Antibody Variants Against a Plasmid Stabilization Protein

The surface covered by the antibody Fv combined two kinds of structure on its target, a plasmid stabilization protein from Flavobacteriales. One part was helical, with aliphatic side chains lying among lysines and glutamates. The other was formed by strand residues from the N-terminus and from near the C-terminal end.

Target sequence: MKIVWEDRALSDLKNAISFIKLQSPKNAEMVLEKLIKLSESLSNMPYKFPKEPVYNRENIRFVTKWSFKIIYQVENEMIIILRIFSIHQNPDKILE

Starting Fv: VH: QVQLVESGGGVVQPGRSLRLSCAASGFTVSSYAMHWVRQAPGKGLEWVAVIGGRDGITYSVDSVKGRFTISRDNSKNTLFLQMNSLRAEDTAVYYCAKNLYSGILAGVMDVWGQGTTVTVSS VL: QSVLTQPPSVSAAPGQKVTISCSGSSSNIERRYVSWYQQLPGTAPKLLIYDNNQRASGIPDRFSGSKSGTSTTLGITGLQTGDEADYYCGTLDLWYFEVVFGGGTKLTVL

Predicted structure:
Amino acid sequence: MKIVWEDRALSDLKNAISFIKLQSPKNAEMVLEKLIKLSESLSNMPYKFPKEPVYNRENIRFVTKWSFKIIYQVENEMIIILRIFSIHQNPDKILE
Amino acid sequence: QVQLVESGGGVVQPGRSLRLSCAASGFTVSSYAMHWVRQAPGKGLEWVAVIGGRDGITYSVDSVKGRFTISRDNSKNTLFLQMNSLRAEDTAVYYCAKNLYSGILAGVMDVWGQGTTVTVSS
Amino acid sequence: QSVLTQPPSVSAAPGQKVTISCSGSSSNIERRYVSWYQQLPGTAPKLLIYDNNQRASGIPDRFSGSKSGTSTTLGITGLQTGDEADYYCGTLDLWYFEVVFGGGTKLTVL
């Protein structure tokens, strides 16, 4: 399956990594690598992770790594990365 | 027919400012991500900045952050690059380019202008 | 100097095949889609290949792209003298959040 990132997900990722870079560039590099690898692994058995409850659609799923929720959509041989959402934010901001 | 035409280049002293314009025709500039790319004499391509079509989010190369600002005027279908605190190393031909997609997702530039020359020298 | 590395030049005879390599890293070529551009002398760049291996509109099928790991390759068959140009690979880098280009490869058709 092809992995496609929405601009909002790239912006989320940039913001997350930028914060960590200020404290530890080494940790930021590791977090970037692991979040990308996890996102790209979603092409294997894409429905194995739970439905995202705010979107509430069967083809929108999520996986959590550390404080981050990766929200993705399964569509037509594609995995679309929608968000890299911080679990410390109000869940109602997921759709913003 | 999709076209991009850059203007506003010239010769300026270090520390001065220039504003580049890129007039678009044949498509709506706010529907696509738009890029500035520069090429110093005898050198390769260097990406400078992008503005996203839907969200208007901007990114720029680190060497120009705080000095250059990409923007657009949708009523004039025109992209801009405001260049402040110009340095000799900013000397280049500046191209505007249309992204193939509305977002910057792939960074694919399918239509380019012919460029406008900026020379920063004493 | 360039985040993406290309050989500075390649050459081949008319009618032959040439490949141009572009090497990057896990934060760019490995994880992102790659594009290729042709710049004829004195002109603006033109898109050849996008999404690793898709030809842009009007590009003949003798141009092809491929990607493996952190490397991508432009292939040109049936070389013509009009193919003499500089060729650039480009992609998004997820560490810097910048579009990055290779340093360019000058193709000479002998």
């Amino acid at each position: 399956m092809k992995i496609v990132w929405e601009d909002r997900a790239l912006s989320d990722l940039k913001n997350a990594i930028s914060f960590i870079k200020l404290q530890s560039p080494k940790n930021a590099e590791m977090v970037l690598e692991k979040l990308i690898k996890l996102s790209e692994s979603l092409s294997n058995m894409p429905y194995k992770f739970p439905k995202e409850p705010v979107y509430n659609r069967e083809n929108i799923r999520f996986v959590t790594k550390w404080s981050f929720k990766i929200i993705y959509q399964v569509e037509n041989e594609m995995i679309i990365i929608l968000r890299i959402f911080s679990i410390h934010q109000n869940p109602d901001k997921i759709l913003e | 027919q999709v076209q991009l035409v850059e203007s506003g280049g010239g010769v300026v002293q270090p520390g001065r400012s220039l504003r580049l314009s890129c007039a678009a025709s044949g498509f709506t500039v706010s529907s696509y991500a738009m890029h500035w790319v520069r090429q110093a004499p005898g050198k390769g391509l260097e990406w400078v900045a992008v503005i996203g079509g839907r969200d208007g989010i901007t990114y720029s190369v680190d060497s120009v952050k705080g000095r250059f600002t990409i923007s657009r005027d949708n009523s004039k279908n025109t992209l801009f690059l405001q260049m402040n605190s110009l340095r000799a190393e900013d000397t280049a031909v500046y191209y505007c380019a249309k992204n193939l997609y509305s977002g910057i997702l792939a960074g694919v530039m399918d239509v380019w202008g012919q460029g406008t020359t900026v020379t920063v020298s004493s | 100097q360039s985040v993406l590395t290309q050989p500075p030049s390649v050459s081949a005879a008319p009618g032959q095949k040439v490949t141009i390599s572009c090497s990057g890293s896990s934060s760019n070529i490995e994880r992102r889609y790659v594009s290729w551009y042709q710049q004829l002398p004195g002109t603006a760049p033109k898109l050849l290949i996008y999404d690793n291996n898709q030809r842009a509109s009007g590009i003949p099928d003798r141009f092809s792209g491929s990607k493996s790991g952190t490397s991508t390759t432009l292939g040109i068959t049936g070389l013509q003298t009009g193919d003499e140009a500089d060729y650039y690979c480009g992609t998004l880098d997820l560490w810097y959040f910048e579009v990055v280009f290779g340093g360019g490869t000058k193709l000479t058709v002998l």

Residues were numbered sequentially along each chain rather than by an antibody scheme. Every structure and every statement about binding came from computation, not experiment. Each variant was made from the baseline, meaning the best design up to that point, and was compared with it.

The first variant changed light-chain R to P at position 31, in CDR-L1, and gave a predicted gain. The arginine had rested against target I36 and formed a salt bridge with target E40, but it also lay near the positive charge of target K37. Proline made no consistent contact, while the neighbouring light-chain R32 took up the bridge to E40. The mutation therefore probably removed a repulsion without sacrificing the ion pair. This variant became the baseline.

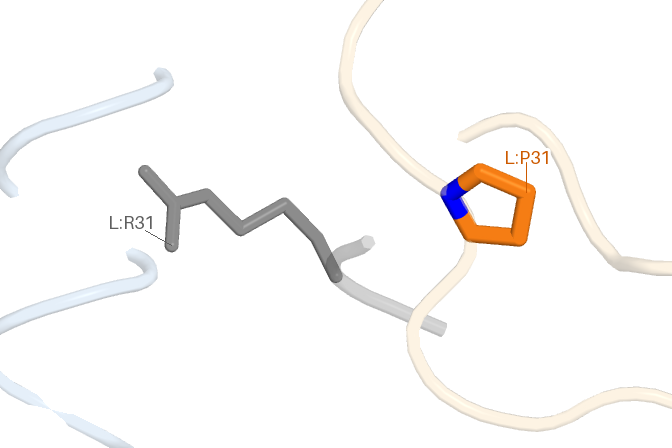
Light-chain R to P at position 31, with the old binder laid onto the new pose; close-ups show the old side chain gray, the new one orange and target residues blue, though none is near enough to draw here. These views use one predicted model apiece and draw its polar contacts as dashes; some don't hold up in repeat predictions, and the text doesn't count them.

With heavy-chain G to T at position 52, in CDR-H2, computed binding went down. Glycine had only grazed target D7, whereas threonine packed against it and formed a hydrogen bond. However, heavy-chain G103 and L105 both lost their backbone hydrogen bonds to the same aspartate. The added side chain seemed to engage D7 at the expense of CDR-H3, and glycine was retained.

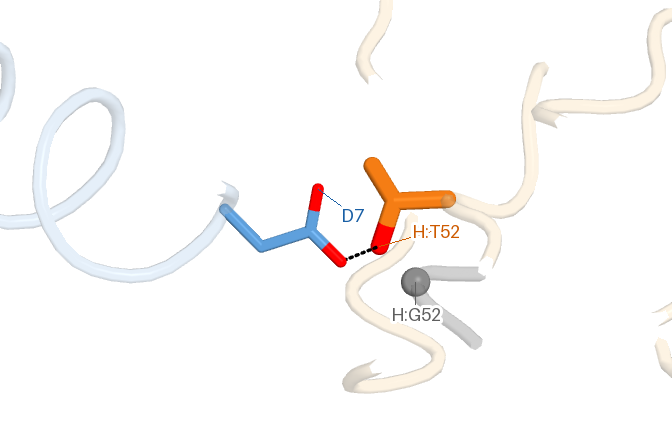
Heavy-chain G to T at position 52, beside target D7.

Light-chain I to L at position 29, in CDR-L1, produced a predicted loss. Both isomers lay against target L32 and E33, so the local contacts did not explain the result. Farther away, the heavy-chain contacts around target V4 and D7 were rearranged, with some gained and others lost. The baseline was unchanged.

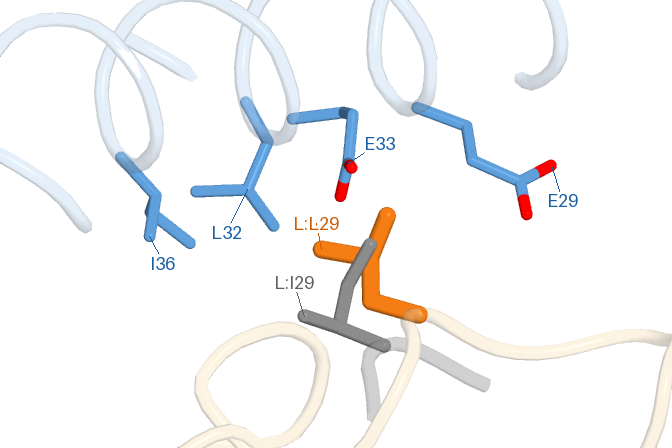
Light-chain I to L at position 29, with target E29, L32, E33 and I36.

The next variant combined heavy-chain R to G at position 54 with light-chain F to M at position 97, and the predicted effect was strongly negative. In the baseline, the CDR-H2 arginine had formed a salt bridge with target E6, and the CDR-L3 phenylalanine had covered target L13 and K14. The variant could not be placed reliably on the target. Loss of the charge pair, the aromatic ring or both could have been responsible, and neither mutation was kept.

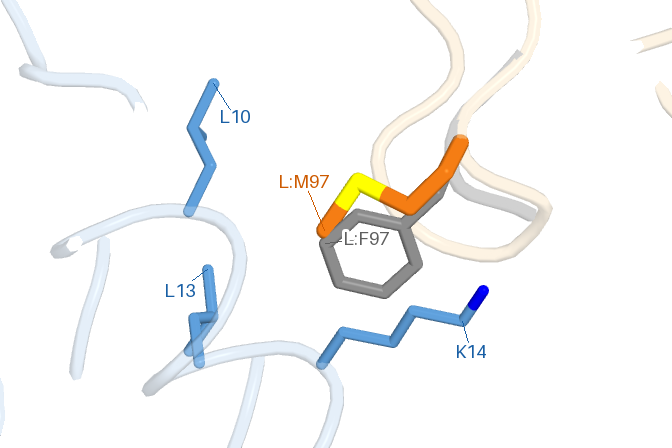
Light-chain F to M at position 97, with target L10, L13 and K14.

Light-chain W to F at position 95, together with light-chain F to M at position 97, gave a large predicted loss. The tryptophan, also in CDR-L3, had spanned target I17, K21, A28, E29 and L32 and made a backbone hydrogen bond to K21. No dependable model of the new complex emerged. Altering both aromatic residues may have loosened the hold of this loop on the helices, but their separate effects could not be resolved. The pair was discarded.

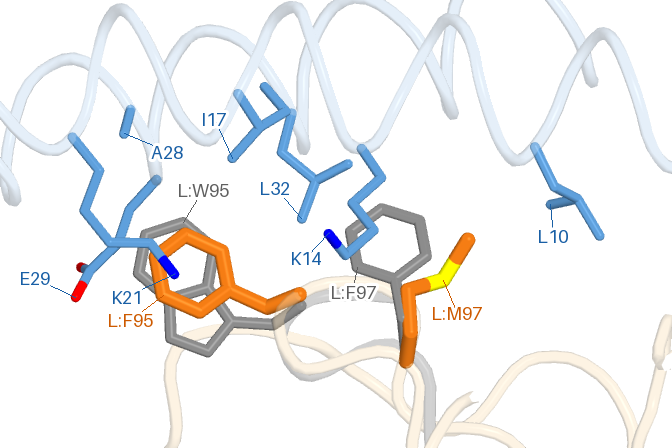
Light-chain W to F at position 95 and F to M at position 97, with target L10, K14, I17, K21, A28, E29 and L32.

A variant carrying light-chain L to G at position 92, in CDR-L3, was predicted to bind more weakly. Leucine had made only marginal contact with target L10, and glycine made none that persisted. Among several shifts elsewhere, light-chain W95 lost its packing against target I17, and heavy-chain Y59 exchanged packing on target K14 for a hydrogen bond to the backbone of target S11. The leucine, which was retained, may have mattered mainly by supporting the shape of the loop.

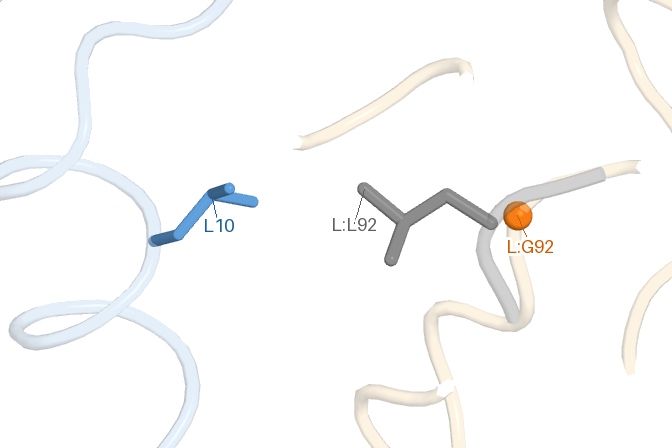
Light-chain L to G at position 92, near target L10.

Computed binding fell sharply with light-chain F to E at position 97. The ring had lain across target L13 and K14, and the glutamate variant had no well-defined binding mode. Although a nearby lysine might appear to invite an acidic partner, much of its side chain is hydrocarbon, and with L13 it probably presented a surface better suited to a nonpolar group. Phenylalanine stayed in the baseline.

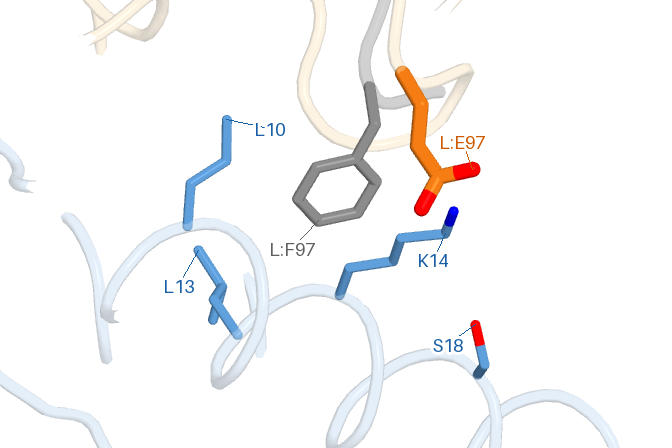
Light-chain F to E at position 97, with target L10, L13, K14 and S18.

Heavy-chain L to Q at position 105, in CDR-H3, gave a large predicted gain. Leucine had packed against target L10 and made a backbone hydrogen bond to target D7. Glutamine instead hydrogen-bonded to the backbone of target W5, while the backbone bonding to D7 shifted to heavy-chain I104. In CDR-H2, heavy-chain I57 now met target D7, and heavy-chain Y59 bonded to the backbone of target S11. An amide can satisfy exposed backbone groups on a strand, as leucine cannot, which plausibly accounted for the gain. The mutation was carried forward.

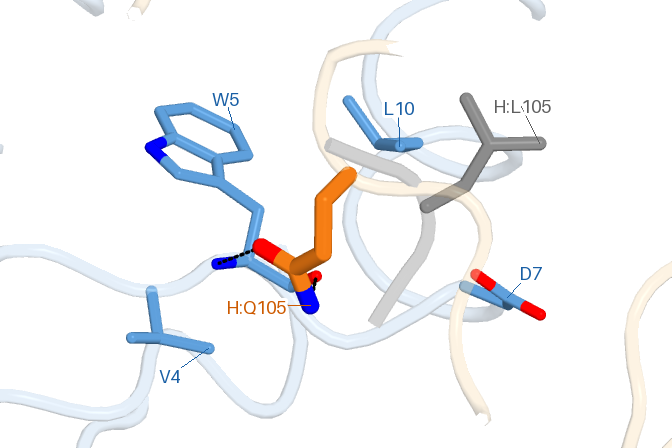
Heavy-chain L to Q at position 105, with target V4, W5, D7 and L10.

For heavy-chain I to R at position 104, also in CDR-H3, the predicted effect was strongly negative. Arginine preserved the backbone hydrogen bond to target D7 and traded packing on that residue for contact with target V4 and a salt bridge to target E6. Meanwhile, the recently acquired contacts of heavy-chain I57 and Y59 disappeared. Their loss may have contributed, although the contacts did not readily explain so large a fall. The baseline kept its isoleucine.

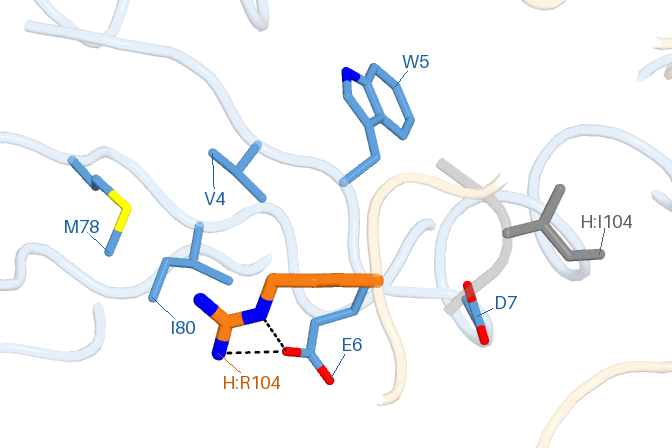
Heavy-chain I to R at position 104, with the old binder laid onto the new pose, near target V4, W5, E6, D7, M78 and I80.

With light-chain W to L at position 95, the Fv was predicted to bind much more weakly. Leucine maintained the backbone hydrogen bond to target K21 and still touched target A28, E29 and L32, but it no longer packed against I17 or K21. It appeared too small to span this helical patch. Heavy-chain I57 and Y59 also lost their contacts with target D7 and S11, and the variant was set aside.

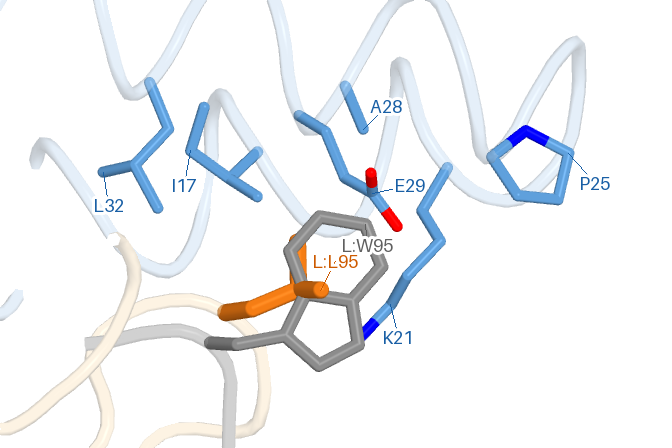
Light-chain W to L at position 95, with target I17, K21, P25, A28, E29 and L32.

Two light-chain mutations, Y to F at position 33 in CDR-L1 and D to Y at position 51 in CDR-L2, together caused a large predicted loss. Both original residues had engaged target K2, the tyrosine by packing and the aspartate through a salt bridge. The variant yielded no trustworthy structure, so the missing hydroxyl, the missing charge and the added bulk could not be distinguished as causes. Neither mutation was adopted.

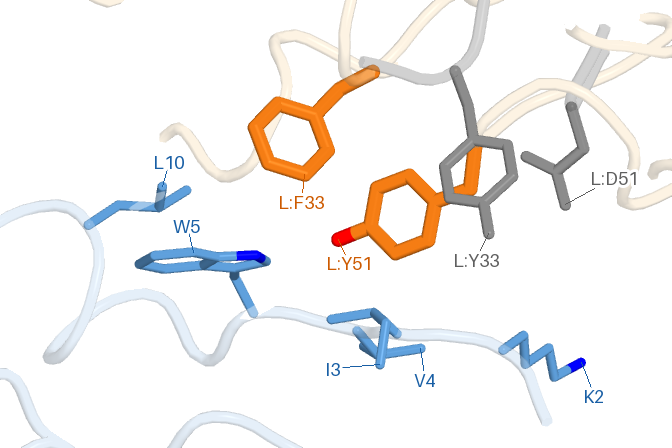
Light-chain Y to F at position 33 and D to Y at position 51, with target K2, I3, V4, W5 and L10.

Light-chain W to Y at position 95 sent computed binding steeply down. Tyrosine reached the same target residues as tryptophan and kept the backbone hydrogen bond to target K21. Elsewhere, heavy-chain Y101 lost its hydrogen bond to target K2, and light-chain F97 gained contact with target L10. These differences explained little, although a hydroxyl group may have been poorly accommodated in a largely nonpolar site. Tryptophan remained.

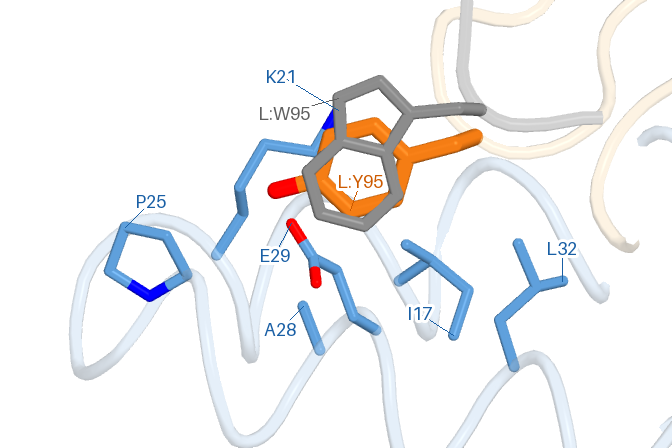
Light-chain W to Y at position 95, with target I17, K21, P25, A28, E29 and L32.

When heavy-chain I to R at position 104 was paired with light-chain P to Y at position 31, the Fv was predicted to bind more tightly. Proline, which by then touched target I36, gave way to a ring that covered target L32, E33 and I36, and light-chain E30 gained a salt bridge with target K37. The arginine bridged to target E6 and packed against target V4 and I80. Heavy-chain G103 and Q105 added backbone-to-backbone hydrogen bonds with target D7 and W5, respectively, although the heavy-chain I57 and Y59 contacts with D7 and S11 were again lost. Because the arginine alone had given a large predicted loss from the same baseline, the tyrosine evidently made the difference in its presence. Tyrosine was not tested alone, leaving open whether the arginine helped. Both mutations entered the baseline.

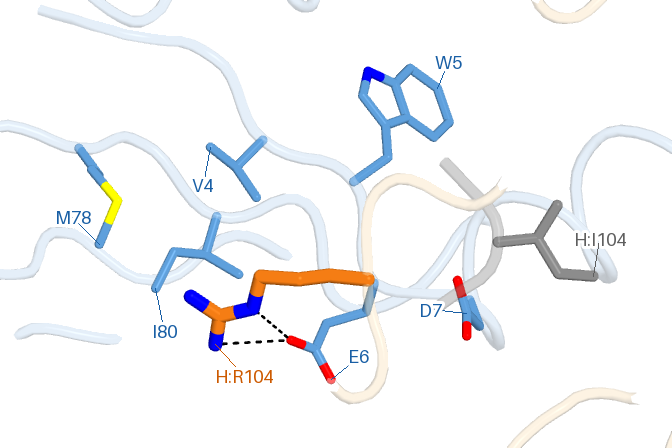
Heavy-chain I to R at position 104, with the old binder laid onto the new pose, beside target V4, W5, E6, D7, M78 and I80.

Light-chain W to F at position 95, this time on its own, left computed binding essentially unchanged. Phenylalanine matched the packing of tryptophan on target I17, K21, P25, A28 and E29, kept the backbone hydrogen bond and also reached target L32. A nonpolar aromatic ring thus seemed sufficient, although leucine and tyrosine had been assessed on an earlier baseline. The mutation was not carried forward.

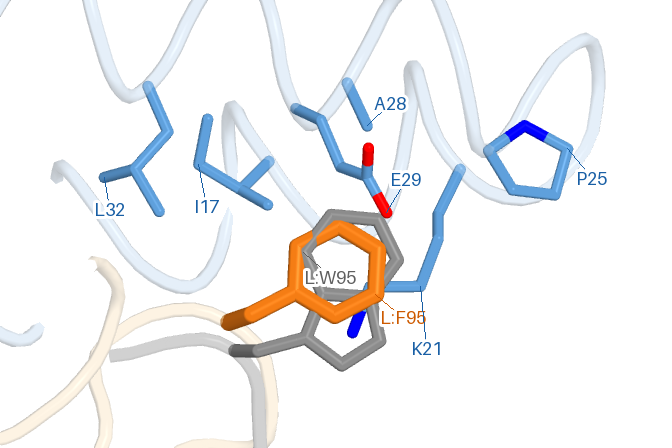
Light-chain W to F at position 95, with target I17, K21, P25, A28, E29 and L32.

The predicted effect of light-chain D to L at position 51 was neutral. The salt bridge to target K2 was reduced to a glancing contact, and heavy-chain Y101 lost its hydrogen bond to that lysine. Heavy-chain R104 and light-chain F97 gained packing on target E6 and L10, respectively. Either the bridge contributed little or the new packing offset its loss. The baseline stood.

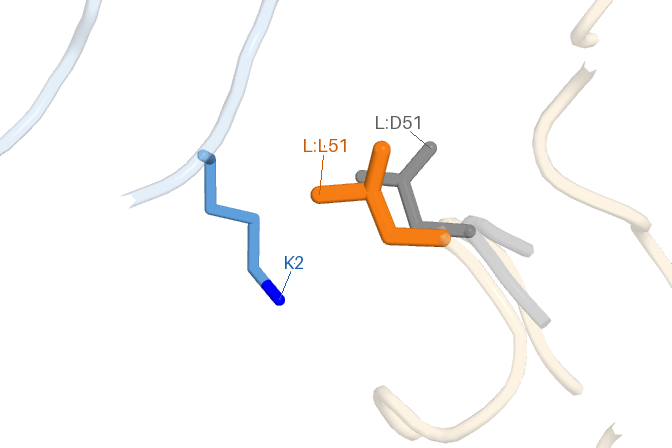
Light-chain D to L at position 51, beside target K2.

The best design overall carried heavy-chain I to R at position 104, heavy-chain L to Q at position 105 and light-chain R to Y at position 31, reached by way of proline. It was predicted to bind far more tightly than the starting Fv, and its interface was modelled with confidence.

Final Fv: VH: QVQLVESGGGVVQPGRSLRLSCAASGFTVSSYAMHWVRQAPGKGLEWVAVIGGRDGITYSVDSVKGRFTISRDNSKNTLFLQMNSLRAEDTAVYYCAKNLYSGRQAGVMDVWGQGTTVTVSS VL: QSVLTQPPSVSAAPGQKVTISCSGSSSNIEYRYVSWYQQLPGTAPKLLIYDNNQRASGIPDRFSGSKSGTSTTLGITGLQTGDEADYYCGTLDLWYFEVVFGGGTKLTVL

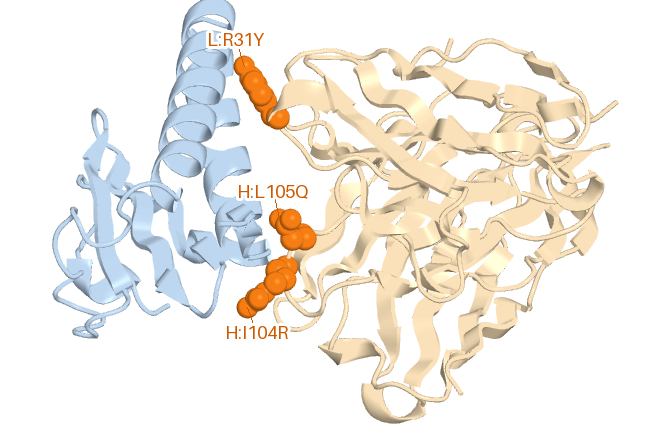
The whole final complex, with the target pale blue, the binder pale orange and the side chains that differ from the start as orange spheres.

Taken together, the predictions favoured polar recognition of the target's N-terminal strand and nonpolar packing on its helices. Along the strand, heavy-chain positions 103 to 106 supplied hydrogen bonds to target W5 and the nearby D7, with glutamine strongly preferred to leucine at position 105. On the helices, the predictions favoured tryptophan or phenylalanine at light-chain position 95, phenylalanine at light-chain position 97 over target L13 and K14, and tyrosine at light-chain position 31 over target L32, E33 and I36. Arginine at heavy-chain position 104 was favoured only alongside that tyrosine. Light-chain L94 added further nonpolar contact but was never varied, while the salt bridge from light-chain D51 to target K2 appeared replaceable.

The predictions disfavoured arginine at light-chain position 31 near target K37, glutamate at light-chain position 97, and leucine or tyrosine at light-chain position 95. They also favoured leaving heavy-chain G52 and light-chain I29 and L92 in place, since mutations that looked harmless or even helpful locally were accompanied by rearranged contacts elsewhere and by weaker computed binding.